User: The target is a tryptophan-rich protein from Nostoc.

Its sequence is MTKKQKFPYLLGSKWTAQKKVDGWRHFQVVNRKNQGKWVYAEMVAACDPKVRFWINAKLLQDNSQWQAGWQTLQQIDELQQS

The starting minibinder is MSEFEKQLFSIIKKAFPDLSDKTIEGLAKAAANAESLKEAIAFLEDGVEGDPEARKRVPSLAKELYKIVKKHKLLNN

The two are predicted to dock like this:
């Protein structure tokens, strides 16, 4: 991924929140929009379509908040262990 | 829900009877579209993360659900 808001596969991409958002960890991008030079992504919880929000897609590059793919709790724990 | 999704719903409901029907419906619909065992595990963990006893049952339940999902995809392809 590039820093310059070039997300050729942003739509449909899968993400895991490092901390639950509104009770869920696993989100998929279902929409995108440009606003100025920024790209925004609409995140929807995989298990509850009523849990949805827009974020600046640049935040998906922040590994302290988002991990690419739908990861299990074991995988999140393994990433935190040396 | 499709008959396939209702089958998954019934299995999840039996395994996690304390979850709301709304939550189980969401888990069943997500599981029906799982592309791997890993995704099935991840979805079930979302539903039961705060329940250590339910979490222990997740791997075996995910394997059961994903076996059904794979069979359904083969029969409909």
């Amino acid at each position: 991924m590039t820093k310059k808001q070039k997300f050729p596969y942003l739509l449909g991409s899968k993400w895991t929140a490092q901390k639950k958002v509104d009770g869920w960890r696993h989100f998929q991008v279902v929409n995108r929009k440009n606003q100025g030079k920024w790209v925004y992504a609409e995140m929807v919880a995989a298990c509850d379509p009523k849990v949805r929000f827009w974020i600046n897609a640049k935040l998906l590059q922040d590994n302290s908040q988002w991990q690419a793919g739908w990861q299990t709790l074991q995988q999140i724990d393994e990433l935190q262990q040396s | 829900m499709s008959e396939f999704e209702k089958q998954l719903f019934s299995i999840i409901k039996k395994a996690f009877p304390d979850l709301s029907d709304k939550t189980i419906e969401g888990l069943a619909k997500a599981a029906a579209n799982a592309e791997s065992l890993k995704e099935a595990i991840a979805f079930l963990e979302d539903g039961v993360e705060g329940d250590p006893e339910a979490r222990k049952r997740v791997p075996s339940l995910a394997k059961e659900l994903y076996k059904i999902v794979k069979k359904h995809k083969l029969l409909n392809n």

What is the site like?

Advisor: The target offers nonpolar surface at Ala46, Cys47, Trp70 and Leu73, a stretch from Trp24 to His26, and positive charges including Lys14, Lys20 and Arg25. All structures and binding outcomes here are computed predictions, not measurements.

User: Would Ala30Tyr/Glu45Ile/Asp46Ser hurt the binder's grip?

Advisor: Yes, predicted binding weakens sharply. Originally, binder Glu45 hydrogen-bonds to the target's Leu73 backbone, and binder Asp46 to the target's Arg25 and His26 backbone. Losing those bonds may be responsible, but the variant cannot be placed reliably, and no edit is isolated.

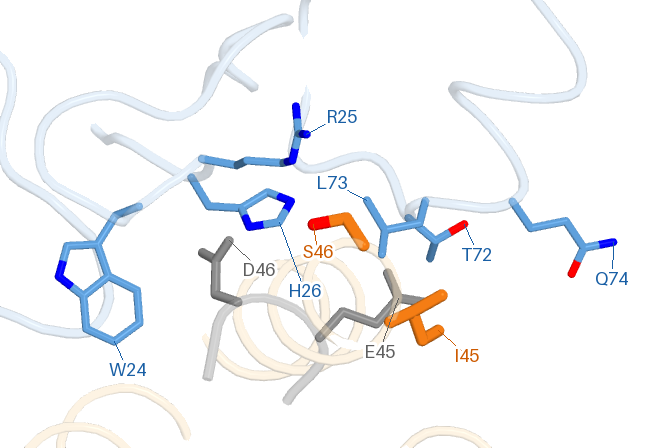
Asp46Ser/Glu45Ile on the earlier pose near target Arg25, His26 and Leu73, with old side chains gray, new ones orange and target residues blue. In every panel, a dashed line is a polar contact in that particular model; the text counts only contacts that most of the models share.

User: Does Asp46Met alone enhance binding?

Advisor: No, it greatly reduces predicted binding, leaving no dependable pose. Methionine cannot reproduce aspartate's hydrogen bonds to the target's backbone and His26 side chain, which suggests that they anchor the binder.

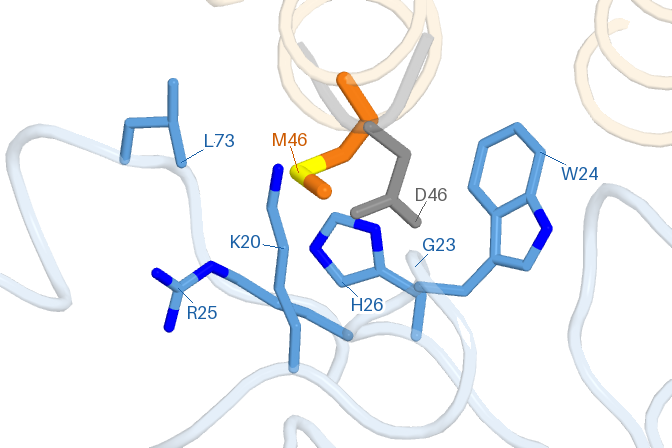
Asp46Met near target Trp24, Arg25 and His26.

User: Say whether Thr23Val/Phe43Tyr/Arg55Lys raises binding.

Advisor: It doesn't; it lowers modelled binding. Binder Phe43 rests against target Ala46, Cys47 and Trp70, whereas tyrosine only grazes the last two, perhaps because its hydroxyl fits poorly. Binder Lys55 also loses most of arginine's contact with target Leu73, so the cause may be shared.

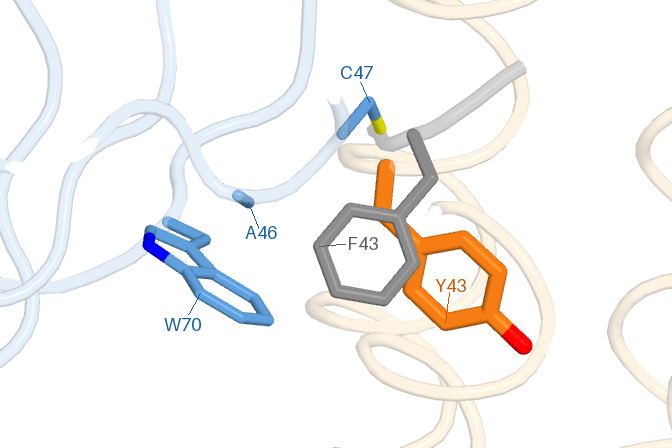
Phe43Tyr near target Ala46, Cys47 and Trp70.

User: How's binding affected by Glu49Arg?

Advisor: Negatively, in the prediction. Glutamate forms salt bridges with target Lys20 and Arg25. Arginine instead reaches the target's Gly23 backbone and Trp24, which apparently cannot make up for the lost charge pairing.

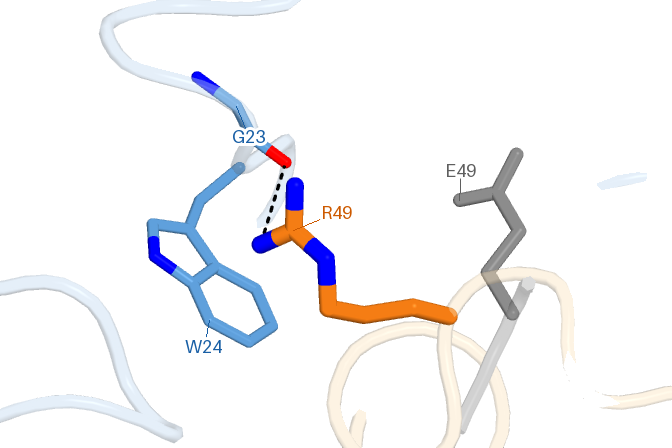
Glu49Arg near target Gly23 and Trp24, with the old binder laid onto the new pose.

User: Would Glu35Pro/Glu45Phe/Glu49Leu be expected to bind less well than the best design so far?

Advisor: Yes, much weaker binding is predicted, with no trustworthy pose. The edits remove carboxylates that engage target Lys14, Lys20, Arg25 and the Leu73 backbone, probably stripping away too much polar recognition.

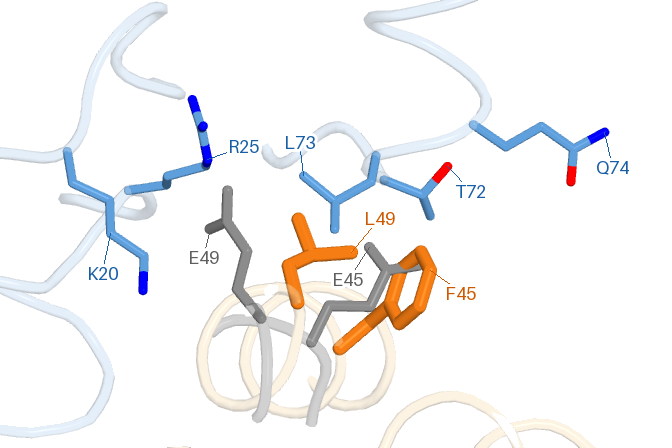
Glu49Leu/Glu45Phe on the earlier pose near target Lys20, Arg25 and Leu73.

User: Would Phe43Ile hurt the binder's grip?

Advisor: No, predicted binding improves greatly, and this edit is carried forward. Isoleucine keeps contact with target Cys47 and Trp70 while trading target Ala46 for His26. Binder Ala30 now settles against target Ala46, and binder Asn33 hydrogen-bonds to target Lys14 and Gln28. The smaller, branched side chain may let both binder helices seat better.

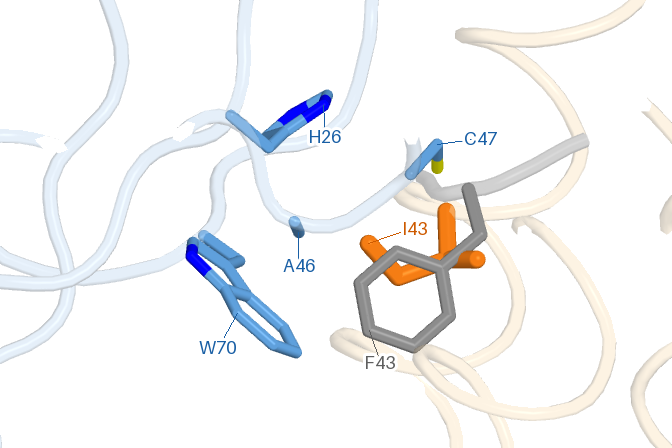
Phe43Ile near target His26, Ala46, Cys47 and Trp70.

User: Does Ala30Gly/Glu35Asn/Lys73Arg enhance binding?

Advisor: No, computed binding is essentially unaltered. The binder's Glu35 salt bridge to target Lys14 goes, and its packing at position 30 thins, so both seem dispensable here. Binder position 73 has no lasting target contact.

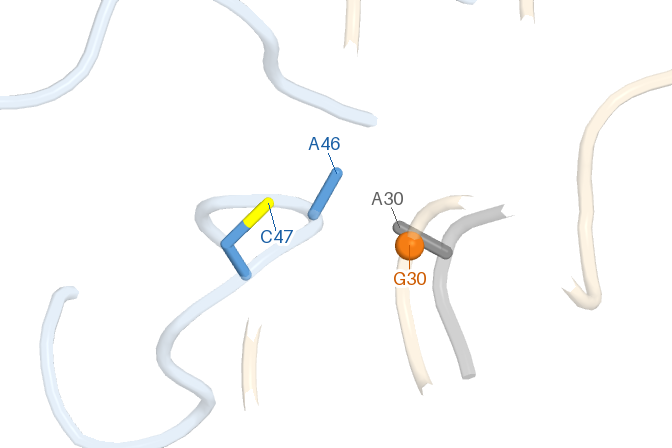
Ala30Gly near target Ala46 and Cys47.

User: Say whether Gly26Gln/Asn33Met/Asp46Leu raises binding.

Advisor: It doesn't; predicted binding falls steeply. Glutamine and methionine add packing, and leucine still lies against target Arg25 and His26, but aspartate's hydrogen bonds vanish. That loss is the likeliest cause, given Asp46Met.

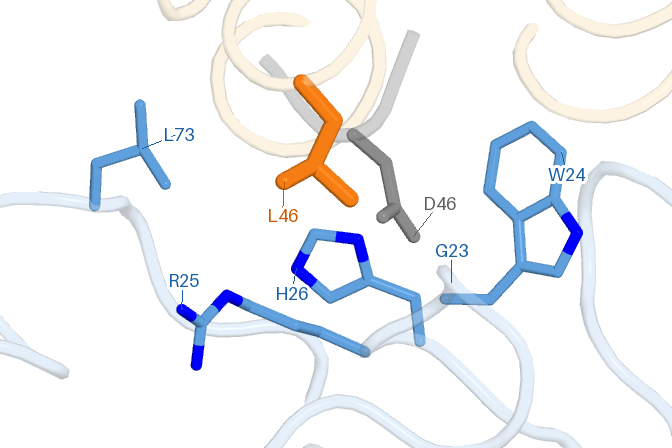
Asp46Leu near target Trp24, Arg25 and His26.

User: How's binding affected by Ala30Gly alone?

Advisor: It isn't, really, in the prediction. Glycine only brushes target Ala46 and Cys47, and binder Asn33 loses its hydrogen bond to target Gln28. Neither that bond nor alanine's methyl group appears essential.

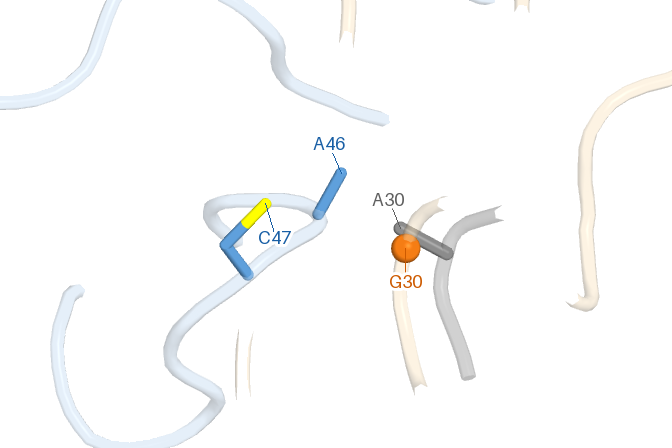
Ala30Gly beside target Ala46 and Cys47.

User: Would weaker binding be expected from Gly26Tyr/Ala30Tyr/Asp46Gln?

Advisor: Yes, far weaker binding is predicted, and no reliable complex emerges. Glutamine can hydrogen-bond, but it is neutral and longer than aspartate. The tyrosines might also crowd target Ala46 and Cys47, which previously faced small residues.

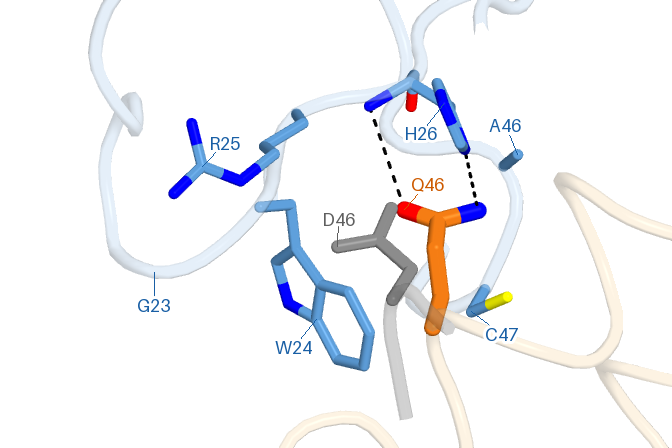
Asp46Gln near target Trp24, Arg25 and His26.

User: Would Asn33Leu/Lys38Asp/Val69Ile hurt the binder's grip?

Advisor: No, it is predicted to improve it, and all three edits join the best design so far. Binder Leu33 keeps the backbone hydrogen bond to target Lys14 and exchanges the bond to target Gln28 for packing against target Trp70. Binder Asp38 hydrogen-bonds to target Gln75, where lysine only packed, while binder Ile69 makes no stable contact. Either new interaction could help, but neither is isolated.

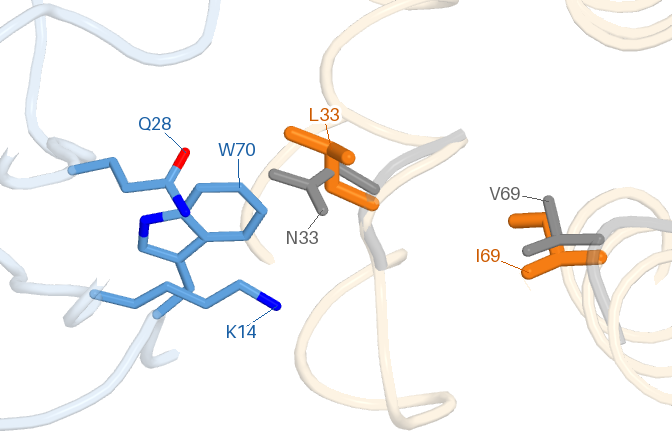
Asn33Leu/Val69Ile, with target Lys14, Gln28 and Trp70.

User: Does Ser2Asn enhance binding?

Advisor: No, expected binding stays about level. Neither residue at this binder loop position engages the target consistently.

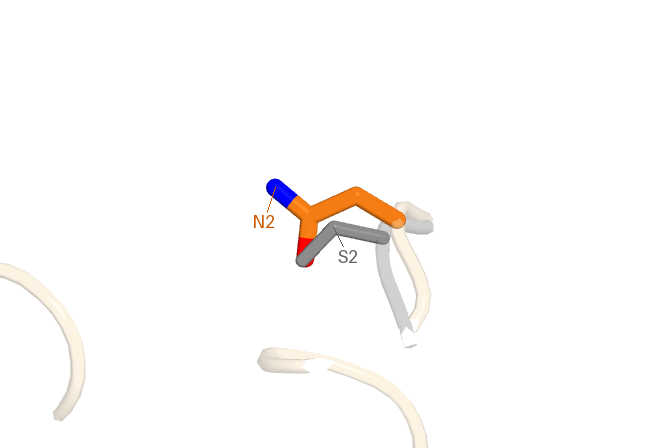
Ser2Asn, with no target residue close enough to draw.

User: Say whether Leu74Ala raises binding.

Advisor: It doesn't; modelled binding is flat. This position in the binder's fourth helix has no persistent target contact before or after.

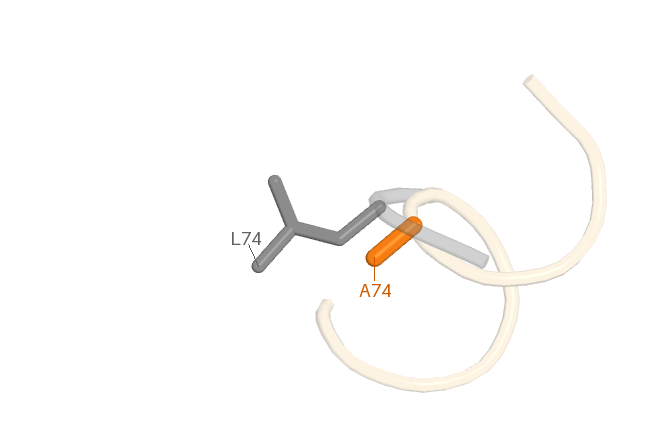
Leu74Ala, with no target residue nearby.

User: How's binding affected by Glu35Asn/Ile43Val/Glu45Leu?

Advisor: Very negatively, by prediction. Leucine loses glutamate's hydrogen bond to the target's Leu73 backbone, valine no longer reaches target Cys47, and the salt bridge from binder position 35 disappears. Glu35Asn was tolerated in an earlier combination, so the other two edits are likelier causes.

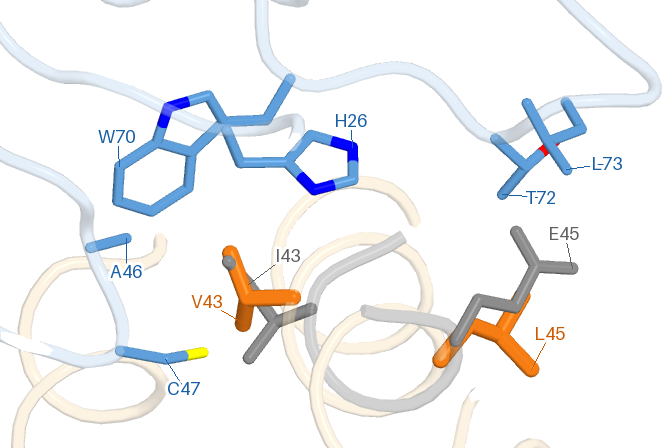
Ile43Val/Glu45Leu near target His26, Cys47, Trp70 and Leu73.

User: Would Ala30Gly/Glu45Asp/His72Tyr be expected to bind less well than the best design so far?

Advisor: Yes, weaker binding is predicted. Aspartate keeps the bond to the target's Leu73 backbone but loses contact with target Thr72, and binder Glu49 stops packing against target Arg25. Since Ala30Gly alone was neutral and binder position 72 lacks steady contacts, the shorter acid is the probable cause.

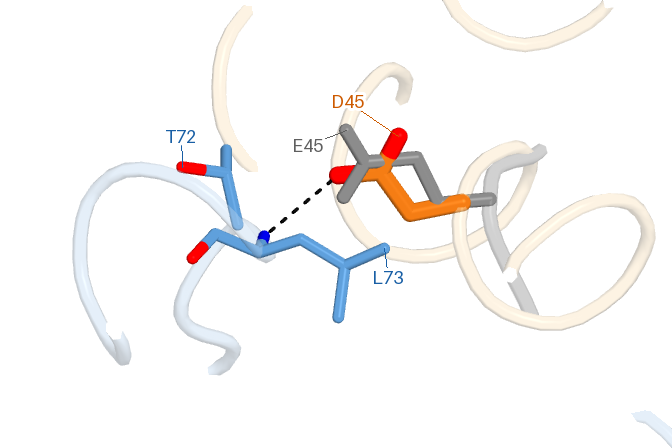
Glu45Asp near target Thr72 and Leu73.

User: Would Leu27Glu/Asp38Thr/Ile43Arg hurt the binder's grip?

Advisor: Yes, predicted binding weakens drastically, and the placement becomes uncertain. Binder Leu27 and Ile43 both cover target Cys47, so the edits plausibly force charges onto a nonpolar patch. The hydrogen bond to target Gln75 may suffer too.

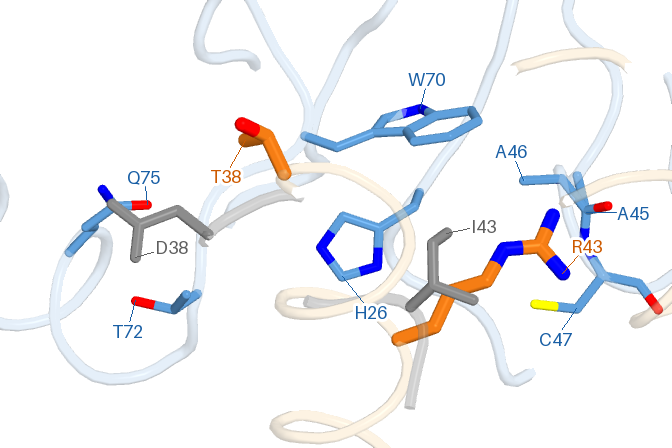
Asp38Thr/Ile43Arg on the earlier pose near target Cys47, Trp70 and Gln75.

User: Does His72Tyr alone enhance binding?

Advisor: No, predicted binding is about the same. Neither ring, on the binder's fourth helix, holds a contact with the target.

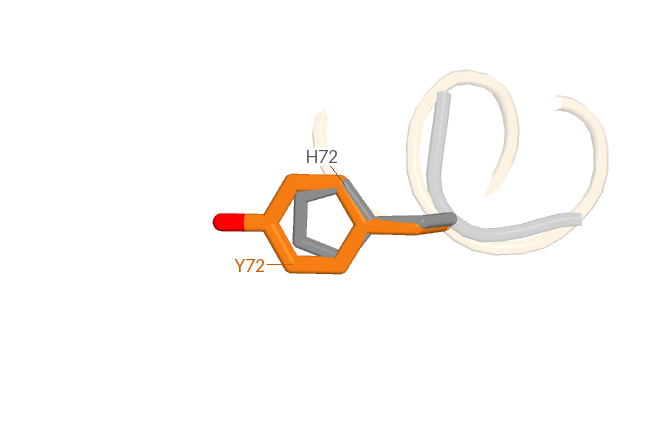
His72Tyr, with no target residue within drawing range.

User: Which design is best overall?

Advisor: The one carrying Asn33Leu/Lys38Asp/Phe43Ile/Val69Ile, which has a confidently modelled interface and is predicted to bind far better than the start.

Its sequence is MSEFEKQLFSIIKKAFPDLSDKTIEGLAKAAALAESLDEAIAILEDGVEGDPEARKRVPSLAKELYKIIKKHKLLNN

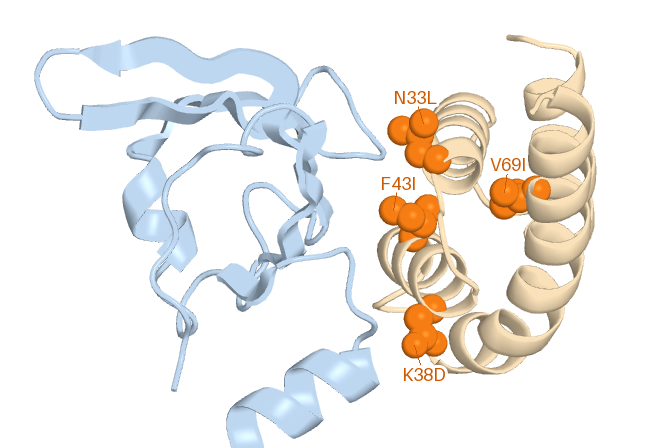
The final complex, with the target pale blue, the binder pale orange and the side chains from Asn33Leu/Lys38Asp/Phe43Ile/Val69Ile as orange spheres.

User: What does this target want from a binder?

Advisor: The predictions favor three acids on and just after the binder's third helix: Asp46 to hydrogen-bond with target Arg25 and His26, Glu45 to reach target Thr72 and Leu73, and Glu49 to pair with target Lys20 and Arg25. Single edits support Asp46 and Glu49, while the case for Glu45 rests on combinations.

Beside these, they favor compact nonpolar packing on target Cys47 and Trp70, above all from isoleucine at binder position 43. Binder Leu33 against target Trp70 and binder Asp38 against target Gln75 are favored as a set with Val69Ile. Binder positions 2, 72 and 74 tolerate the edits tried, as position 30 does glycine.

The predictions argue against replacing binder Asp46 or reversing the charge of binder Glu49. More tentatively, they disfavor shortening binder Glu45 or making it nonpolar, putting tyrosine at binder position 30 or 43, and placing charges over target Cys47.